# Building a minibinder around an exposed tryptophan

A tryptophan on a strand near the N-terminus is the most distinctive residue of this site, offering a broad aromatic face for a binder to cover. It belongs to aminoglycoside N(6')-acetyltransferase type 1 from Aerococcaceae.

Target: MDEQSFIIWQVGLGSIEDFIEMAGTLFETTTDVLLPEYQELLRREDAVIFVAYEDQRAVGFAQCELRSDYVEGTTTSPVGYLEGIYVKPEYQKQGIAKQLLVQCENWARQMGCQEFGSDCTLDNEASYHFHLAEGFQEVNRLITFTKKL

Starting 90-residue minibinder: SKSPKVLEDIETAKEVLKAVQNGLDPKDAEGYKNALLNSEIFTDEEKARIKELIDAYLEARKDAGDQSTPEALKALSELNKLLISVLNRQ

Predicted starting complex, target first:
Amino acid sequence: MDEQSFIIWQVGLGSIEDFIEMAGTLFETTTDVLLPEYQELLRREDAVIFVAYEDQRAVGFAQCELRSDYVEGTTTSPVGYLEGIYVKPEYQKQGIAKQLLVQCENWARQMGCQEFGSDCTLDNEASYHFHLAEGFQEVNRLITFTKKL
Amino acid sequence: SKSPKVLEDIETAKEVLKAVQNGLDPKDAEGYKNALLNSEIFTDEEKARIKELIDAYLEARKDAGDQSTPEALKALSELNKLLISVLNRQ
């Protein structure tokens, strides 16, 4: 029995305001850039946003999508993919991220997926340890380059 | 020791609590309401409140589909707290 229970809820177009500032923090961009992207994303059947609430306050979210193209380390298609997960600092270490991930995994299973992927930046130690603790296996590391012509 | 009916009602309330914490599918809500109203672990006042909250949730959700609204979230949040409180005293 959870002593600090949260409601985790799949959200739609009418609730973008509940998570978009957290998404801006996570993805290091502005809500003006994200708004049209989330308006499009939430019309799709192959993407989902879950928000975690304490009482009526949004305290975390996760973004999960299906990927049908190449996902390194997988052998089935489509796979579920954790595109982002965030819990406000004052709510961390209370199992909220784990519960958000469980909802994403359940959604992916309902969509027919047998595998689940994710990534994080090399310098994000908290995310790296979270993934290992939640049963992900590291399959690759990438250094990417660009060049103006 | 608790009767078989009370033990069953506790397990039903836990099932409903889990569903509430996952956003309570409107298609399941009437069945859950009926199960809680027939339970022996709630007072009459708590049953009246449960009915009020589930009815308010369904009203808030009738045009929303899977989209949350402030009214639906409020009803779920209050139901969540009520169920936790009752289960903790068991």

Every structure here is a prediction, and every outcome is inferred from those structures without any measurement.

At the start, the binder's Tyr57, Ser68, Ala72, Leu73 and Leu76 surround the target's Trp9, while helix 1 of the binder hydrogen-bonds to the target's Ser5, Ile8 and Gln103. Each trial swaps binder residues in the parent, the best design up to that point.

## Trial 1: Q67P+L76A

Q67P+L76A ranks far worse than the parent. Loop residue Gln67 lay against the target's Gly12, and Leu76, in helix 4, against its Trp9. The variant has no reliable pose. Proline restricts the backbone and alanine covers less of the ring, so either could be responsible.

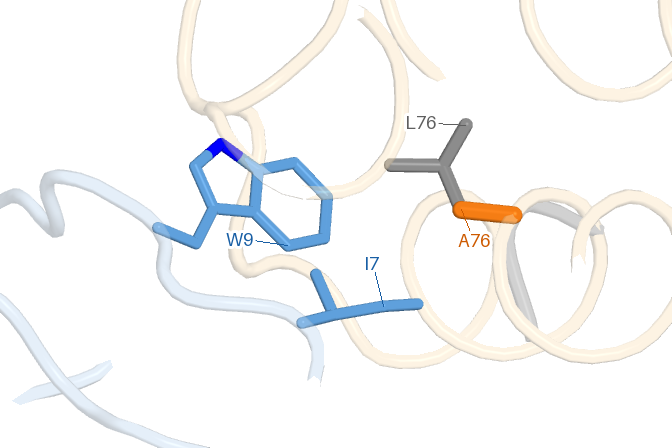
L76A overlaid on the parent's pose near target Ile7 and Trp9, with the old side chain gray, the new one orange and target residues blue. The close-ups each come from a single predicted structure, whose polar contacts are dashed; the text follows the consensus of the predictions, so the two can differ.

## Trial 2: L73I+N80S

With L73I+N80S, both in helix 4, the ranking is essentially unchanged. Isoleucine keeps leucine's hydrophobic contacts with target Trp9, Tyr53 and Gln56. Ser80 only grazes target Ser5, whereas Asn80 rested on Ile7. New hydrogen bonds from binder residues 66 and 68 bring no net gain, and the parent stays.

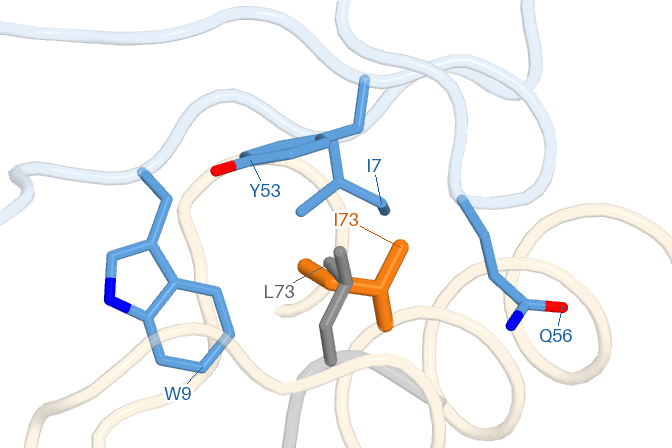
L73I beside target Ile7, Trp9, Tyr53 and Gln56.

## Trial 3: Q67I

Q67I is computed to be unfavorable. Glutamine touched target Gly12, but with isoleucine the complex cannot be placed with confidence, leaving no new contacts to explain the result.

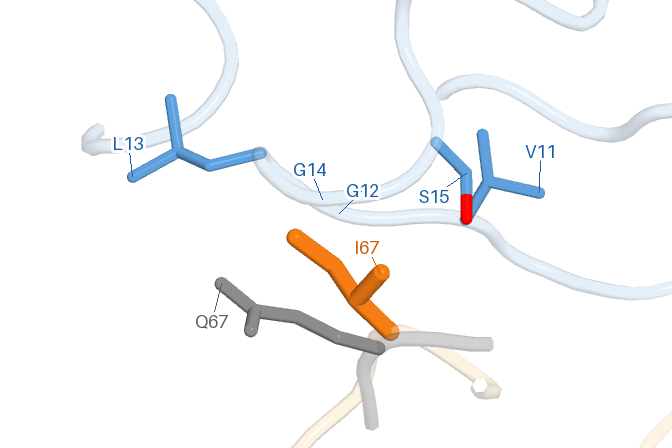
Q67I overlaid on the parent's pose, alongside target residues Val11 through Ser15.

## Trial 4: Q21R+S68P

Q21R+S68P ranks better and becomes the parent. In helix 1, Arg21 trades glutamine's hydrogen bond to target Ser5 for a salt bridge with Asp2, keeping the backbone bond to Ile8. In the loop, Pro68 gives up serine's hydrogen bond to target Ser15 but nestles against Trp9, Val11, Ser15 and Tyr53.

Charge pairing and proline's fit against aromatic rings are both plausible gains, and this trial cannot separate them. Nearby, the backbone of binder Asp66 now bonds to target Trp9.

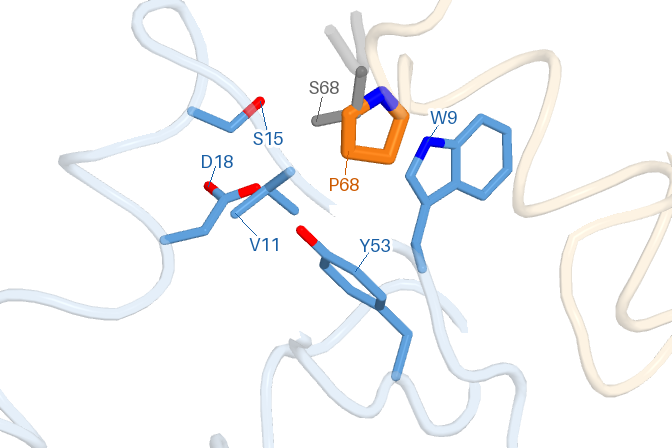
S68P among target Trp9, Val11, Ser15, Asp18 and Tyr53.

## Trial 5: Q67A+N80K

Q67A+N80K proves strongly unfavorable in the calculation. In this parent, Gln67 touches target Gly14 and Asn80 hydrogen-bonds to Ser5. Alanine shortens the first side chain and lysine makes the second long and charged, but without a dependable pose neither can be singled out.

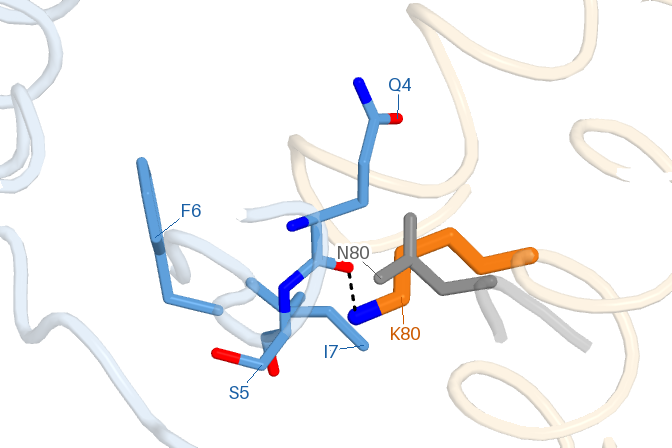
N80K near target Gln4, Ser5, Phe6 and Ile7.

## Trial 6: R61E

R61E ranks much worse, and the prediction no longer settles on a pose. Arg61, in helix 3, lay against target Trp9. A long, positive side chain suits an electron-rich aromatic ring, and the shorter, negative glutamate probably cannot stand in for it.

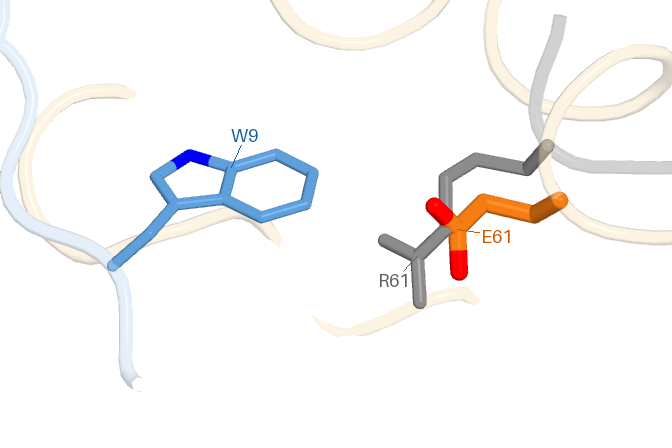
R61E next to target Trp9.

## Trial 7: I84L

The swap I84L is computed to be favorable and is carried forward. Ile84, in helix 4, only brushed target Asp2 and Gln4, while leucine sits against Asp2 and Glu3. Branching farther from the backbone may help it reach this loop. The gain comes despite the loss of binder Lys81's salt bridge to target Asp55.

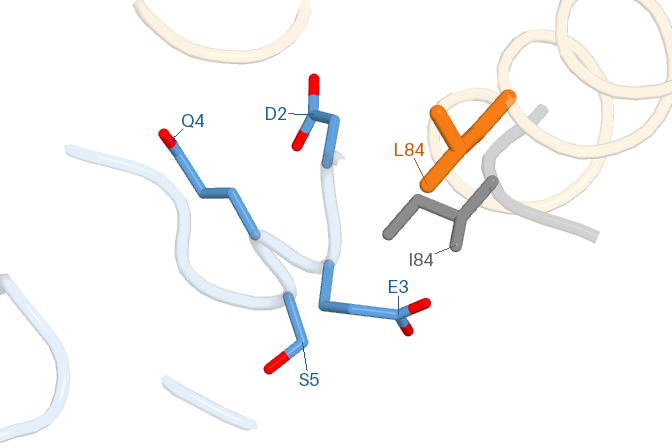
I84L beside target Asp2, Glu3, Gln4 and Ser5.

## Trial 8: S1N+N22Y

S1N+N22Y ranks below the parent. Binder position 1 makes no lasting contact with either side chain. In helix 1, Tyr22 replaces asparagine's hydrogen bond to target Gln103 with packing against Ile8 and Gln103 and a bond to Gln99. Binder Lys81 regains its salt bridge, while Leu84 leaves target Asp2.

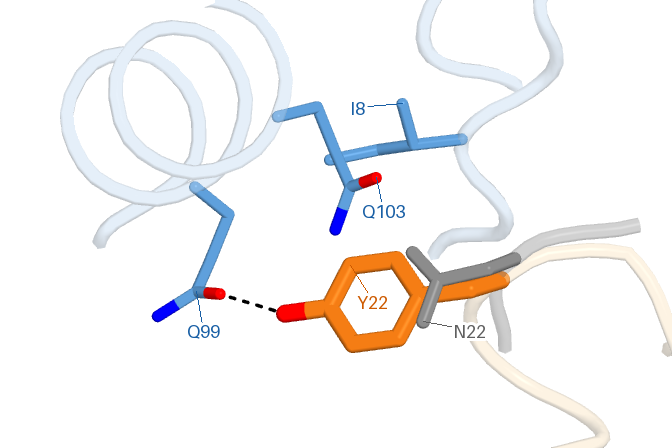
N22Y with target Ile8, Gln99 and Gln103.

## Trial 9: R21L+P68I

The ranking falls sharply with R21L+P68I. The binder adopts a different pose: Leu21, unable to form arginine's salt bridge to target Asp2, lands on Trp9 and makes backbone bonds to Gly12, Gly14 and Ser15. Ile68 leaves proline's aromatic niche for target Leu13 and Gln39. Either swap may have dislodged the original arrangement.

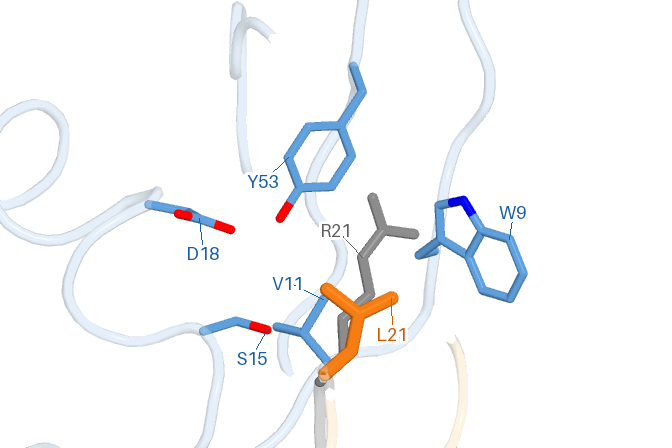
R21L with the parent overlaid on the new pose, near target Trp9, Val11, Ser15, Asp18 and Tyr53.

## Trial 10: N22Y

On its own, N22Y also ranks worse, so the tyrosine is enough to cause a decline. It again leans on target Ile8 and Gln103 without asparagine's hydrogen bond, and binder Leu84 again loses target Asp2. The small amide seems to suit this spot better than a bulky ring.

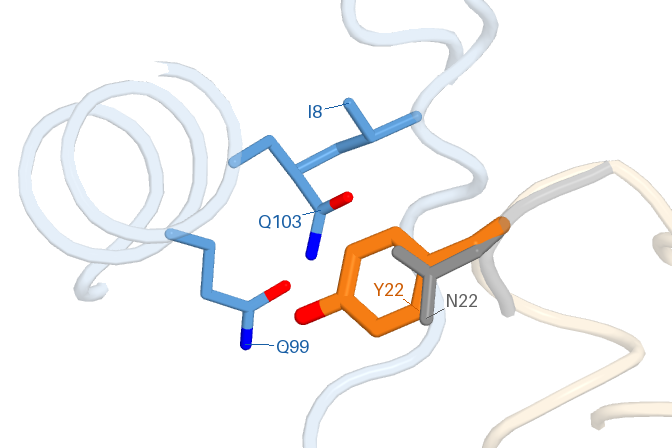
N22Y against target Ile8, Gln99 and Gln103.

## Trial 11: R21E

R21E is computed to be highly unfavorable, with no trustworthy pose. Arg21 paired with target Asp2 and both touched Gln4 and bonded to its backbone. Glutamate would bring negative charge to an already acidic N-terminus, likely turning attraction into repulsion.

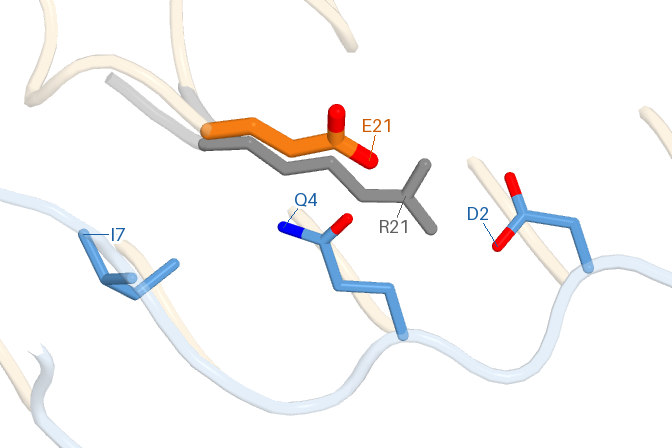
R21E overlaid on the parent's pose near target Asp2, Gln4 and Ile7.

## Trial 12: P68L

P68L ranks far below the parent. Proline fitted among target Trp9, Val11, Ser15 and Tyr53, and leucine yields no convincing complex. Hydrophobicity alone is evidently insufficient. Since serine was workable here, compactness may matter, with proline perhaps also steadying the loop.

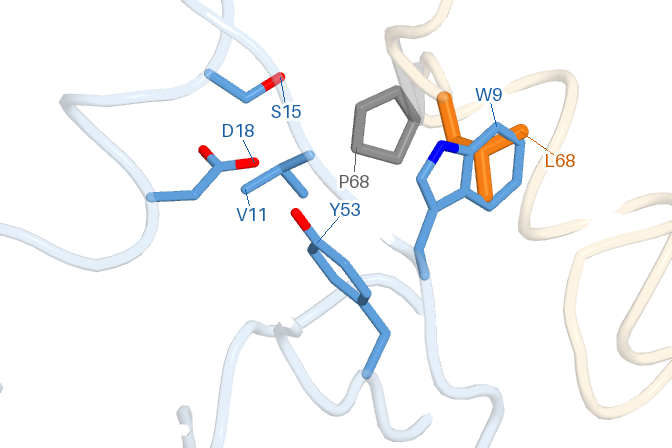
P68L overlaid on the parent's pose among target Trp9, Val11, Ser15, Asp18 and Tyr53.

## Trial 13: P70L+L73F

A much worse ranking follows P70L+L73F, and the pose becomes uncertain. Pro70 hardly reached target Gln56, whereas Leu73 packed against Trp9, Tyr53 and Gln56. Phenylalanine might crowd that space, or losing proline might disturb the start of helix 4.

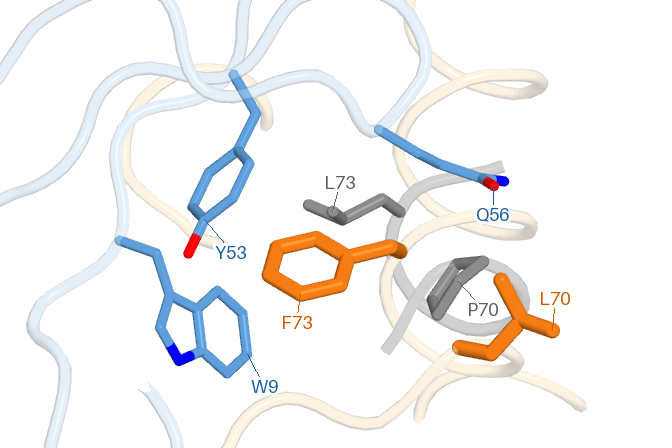
L73F and P70L near target Trp9, Tyr53 and Gln56.

## Trial 14: D66W+Q67S

D66W+Q67S is predicted to be very unfavorable. Yet Trp66 keeps aspartate's backbone bond to target Trp9, and Ser67 retains the contact with Gly14 while adding a hydrogen bond to its backbone. Binder Leu84 loses target Asp2 and Lys81 regains Asp55, but these contacts do not explain so large a drop.

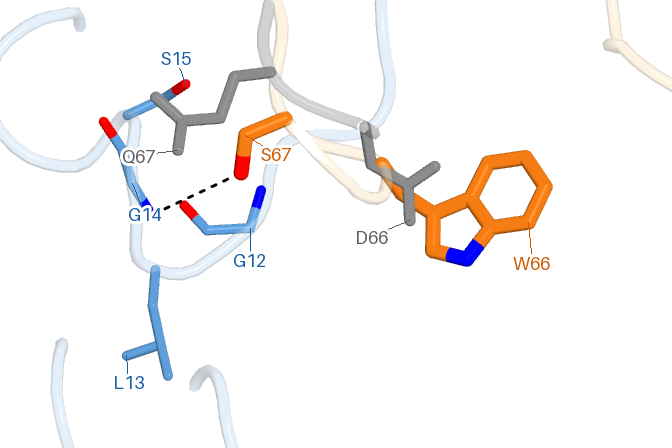
Q67S and D66W alongside target Gly12, Leu13, Gly14 and Ser15.

## Trial 15: L76H+L84D

L76H+L84D ranks far worse and leaves the binder's placement unresolved. Leu76 covered target Ile7 and Trp9, and Leu84 met Asp2 and Glu3. Histidine brings polarity to a hydrophobic patch, and aspartate would face two like charges, so both are plausible causes.

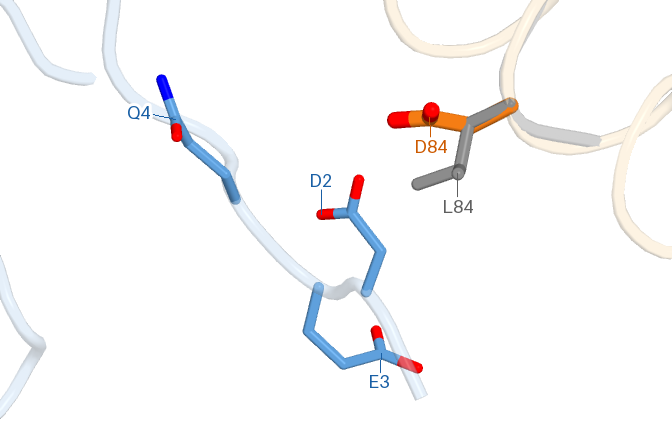
L84D overlaid on the parent's pose near target Asp2, Glu3 and Gln4.

## Trial 16: D66I+P68L

The pair D66I+P68L is computed to be strongly unfavorable. No credible pose preserves Asp66's backbone bond to target Trp9 or Pro68's packing beside it. P68L already did this alone, so little can be learned about Ile66.

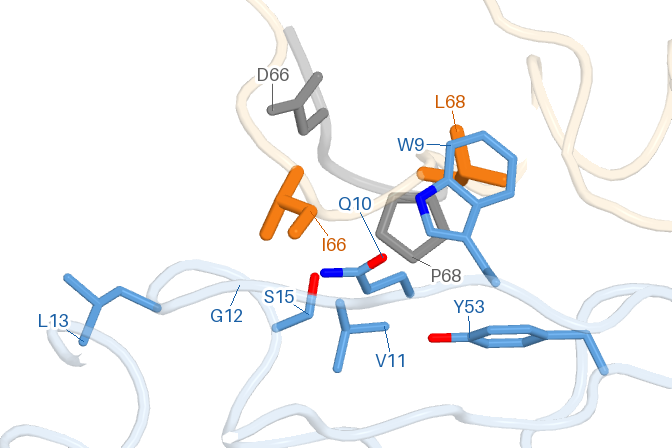
P68L and D66I overlaid on the parent's pose near target Trp9, Val11, Ser15 and Tyr53.

## Trial 17: R21V+P70Y

With R21V+P70Y, the design ranks much worse and has no well-defined pose. Valine lacks the reach and charge that linked Arg21 to target Asp2 and Gln4. Tyrosine adds bulk where Pro70 only skimmed target Gln56, and may contribute too.

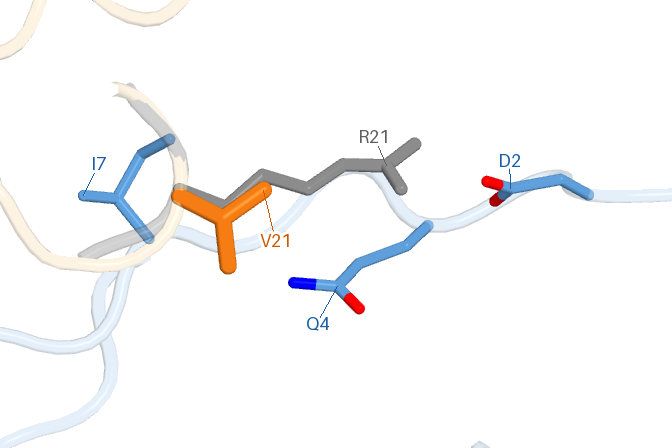
R21V overlaid on the parent's pose near target Asp2, Gln4 and Ile7.

## Trial 18: Y57F+Q67I

Y57F+Q67I ranks better and is kept. In helix 3, Phe57 lies on target Trp9 as tyrosine did, minus the hydroxyl. Ile67 takes over glutamine's contact with target Gly14, and binder Pro68 loses touch with Val11.

Both swaps reduce polarity, which may make these surfaces easier to bury, though the contacts show no clear cause. Q67I alone was unfavorable in the starting design, so its effect may depend on Phe57 or on the intervening swaps.

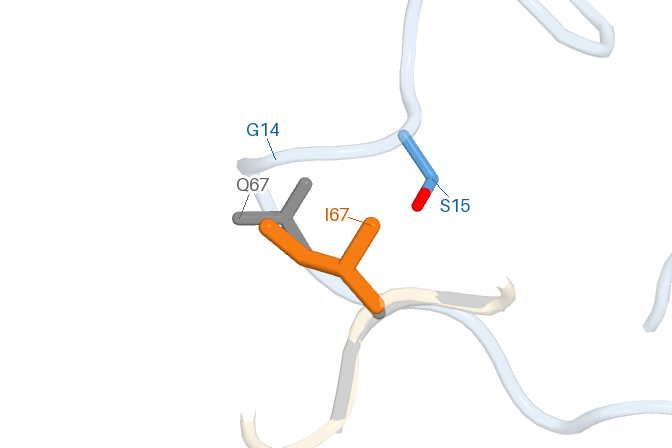
Q67I beside target Gly14 and Ser15.

## Trial 19: N22P

N22P ranks far worse, giving no reliable complex. Proline cannot make asparagine's hydrogen bond to target Gln103. It may also distort helix 1 right beside Arg21, whose backbone bonds to target Ile8.

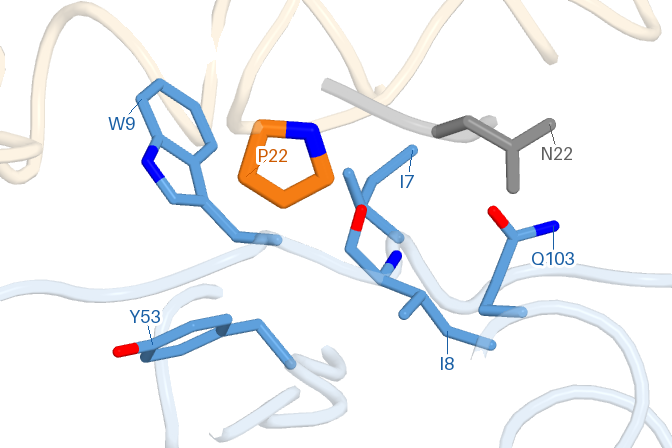
N22P overlaid on the parent's pose near target Ile7, Ile8, Trp9, Tyr53 and Gln103.

## What this target wants

The best design comes from trial 18 and carries Q21R+Y57F+Q67I+S68P+I84L. It ranks far better than the start, with a confidently predicted interface.

Final design: SKSPKVLEDIETAKEVLKAVRNGLDPKDAEGYKNALLNSEIFTDEEKARIKELIDAFLEARKDAGDIPTPEALKALSELNKLLLSVLNRQ

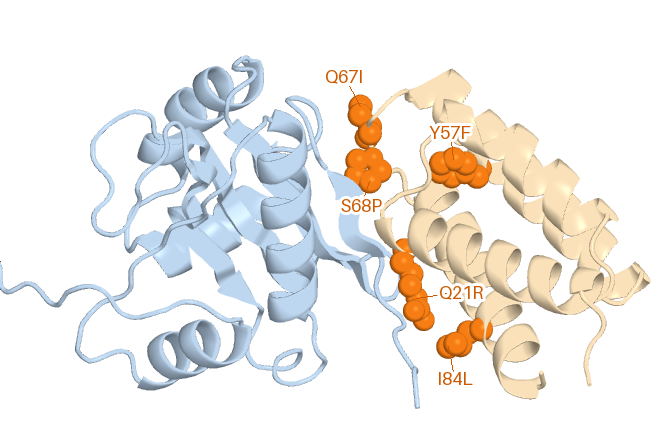
The final complex, with the target pale blue, the binder pale orange and side chains that differ from the start as orange spheres.

The predictions favor a close-fitting, mostly nonpolar enclosure around target Trp9. The binder builds it from aromatic Phe57, long and positive Arg61, compact Pro68, small Ala72 and aliphatic Leu73 and Leu76, with a backbone hydrogen bond from Asp66. Isoleucine appears tolerable at 73. At the rim, Ile67 meets target Gly14, with a value that depends on context, and Lys74 meets Gln56.

Toward the target's acidic N-terminus, the predictions favor arginine at binder position 21 to pair with Asp2, and leucine at 84 to lie against Asp2 and Glu3. Asparagine at 22 bonds to target Gln103, and the final design's Asn80 bonds to the backbone of Gln4.

They disfavor glutamate at 21 or 61, leucine at 68, and tyrosine or proline at 22. Polar or smaller residues at 76, phenylalanine at 73, aspartate at 84 and replacements for Pro70 also look risky, although each was tried only alongside another swap. Extra contacts are no guarantee of a better ranking: the Lys81 salt bridge to target Asp55 returns only in designs that rank worse.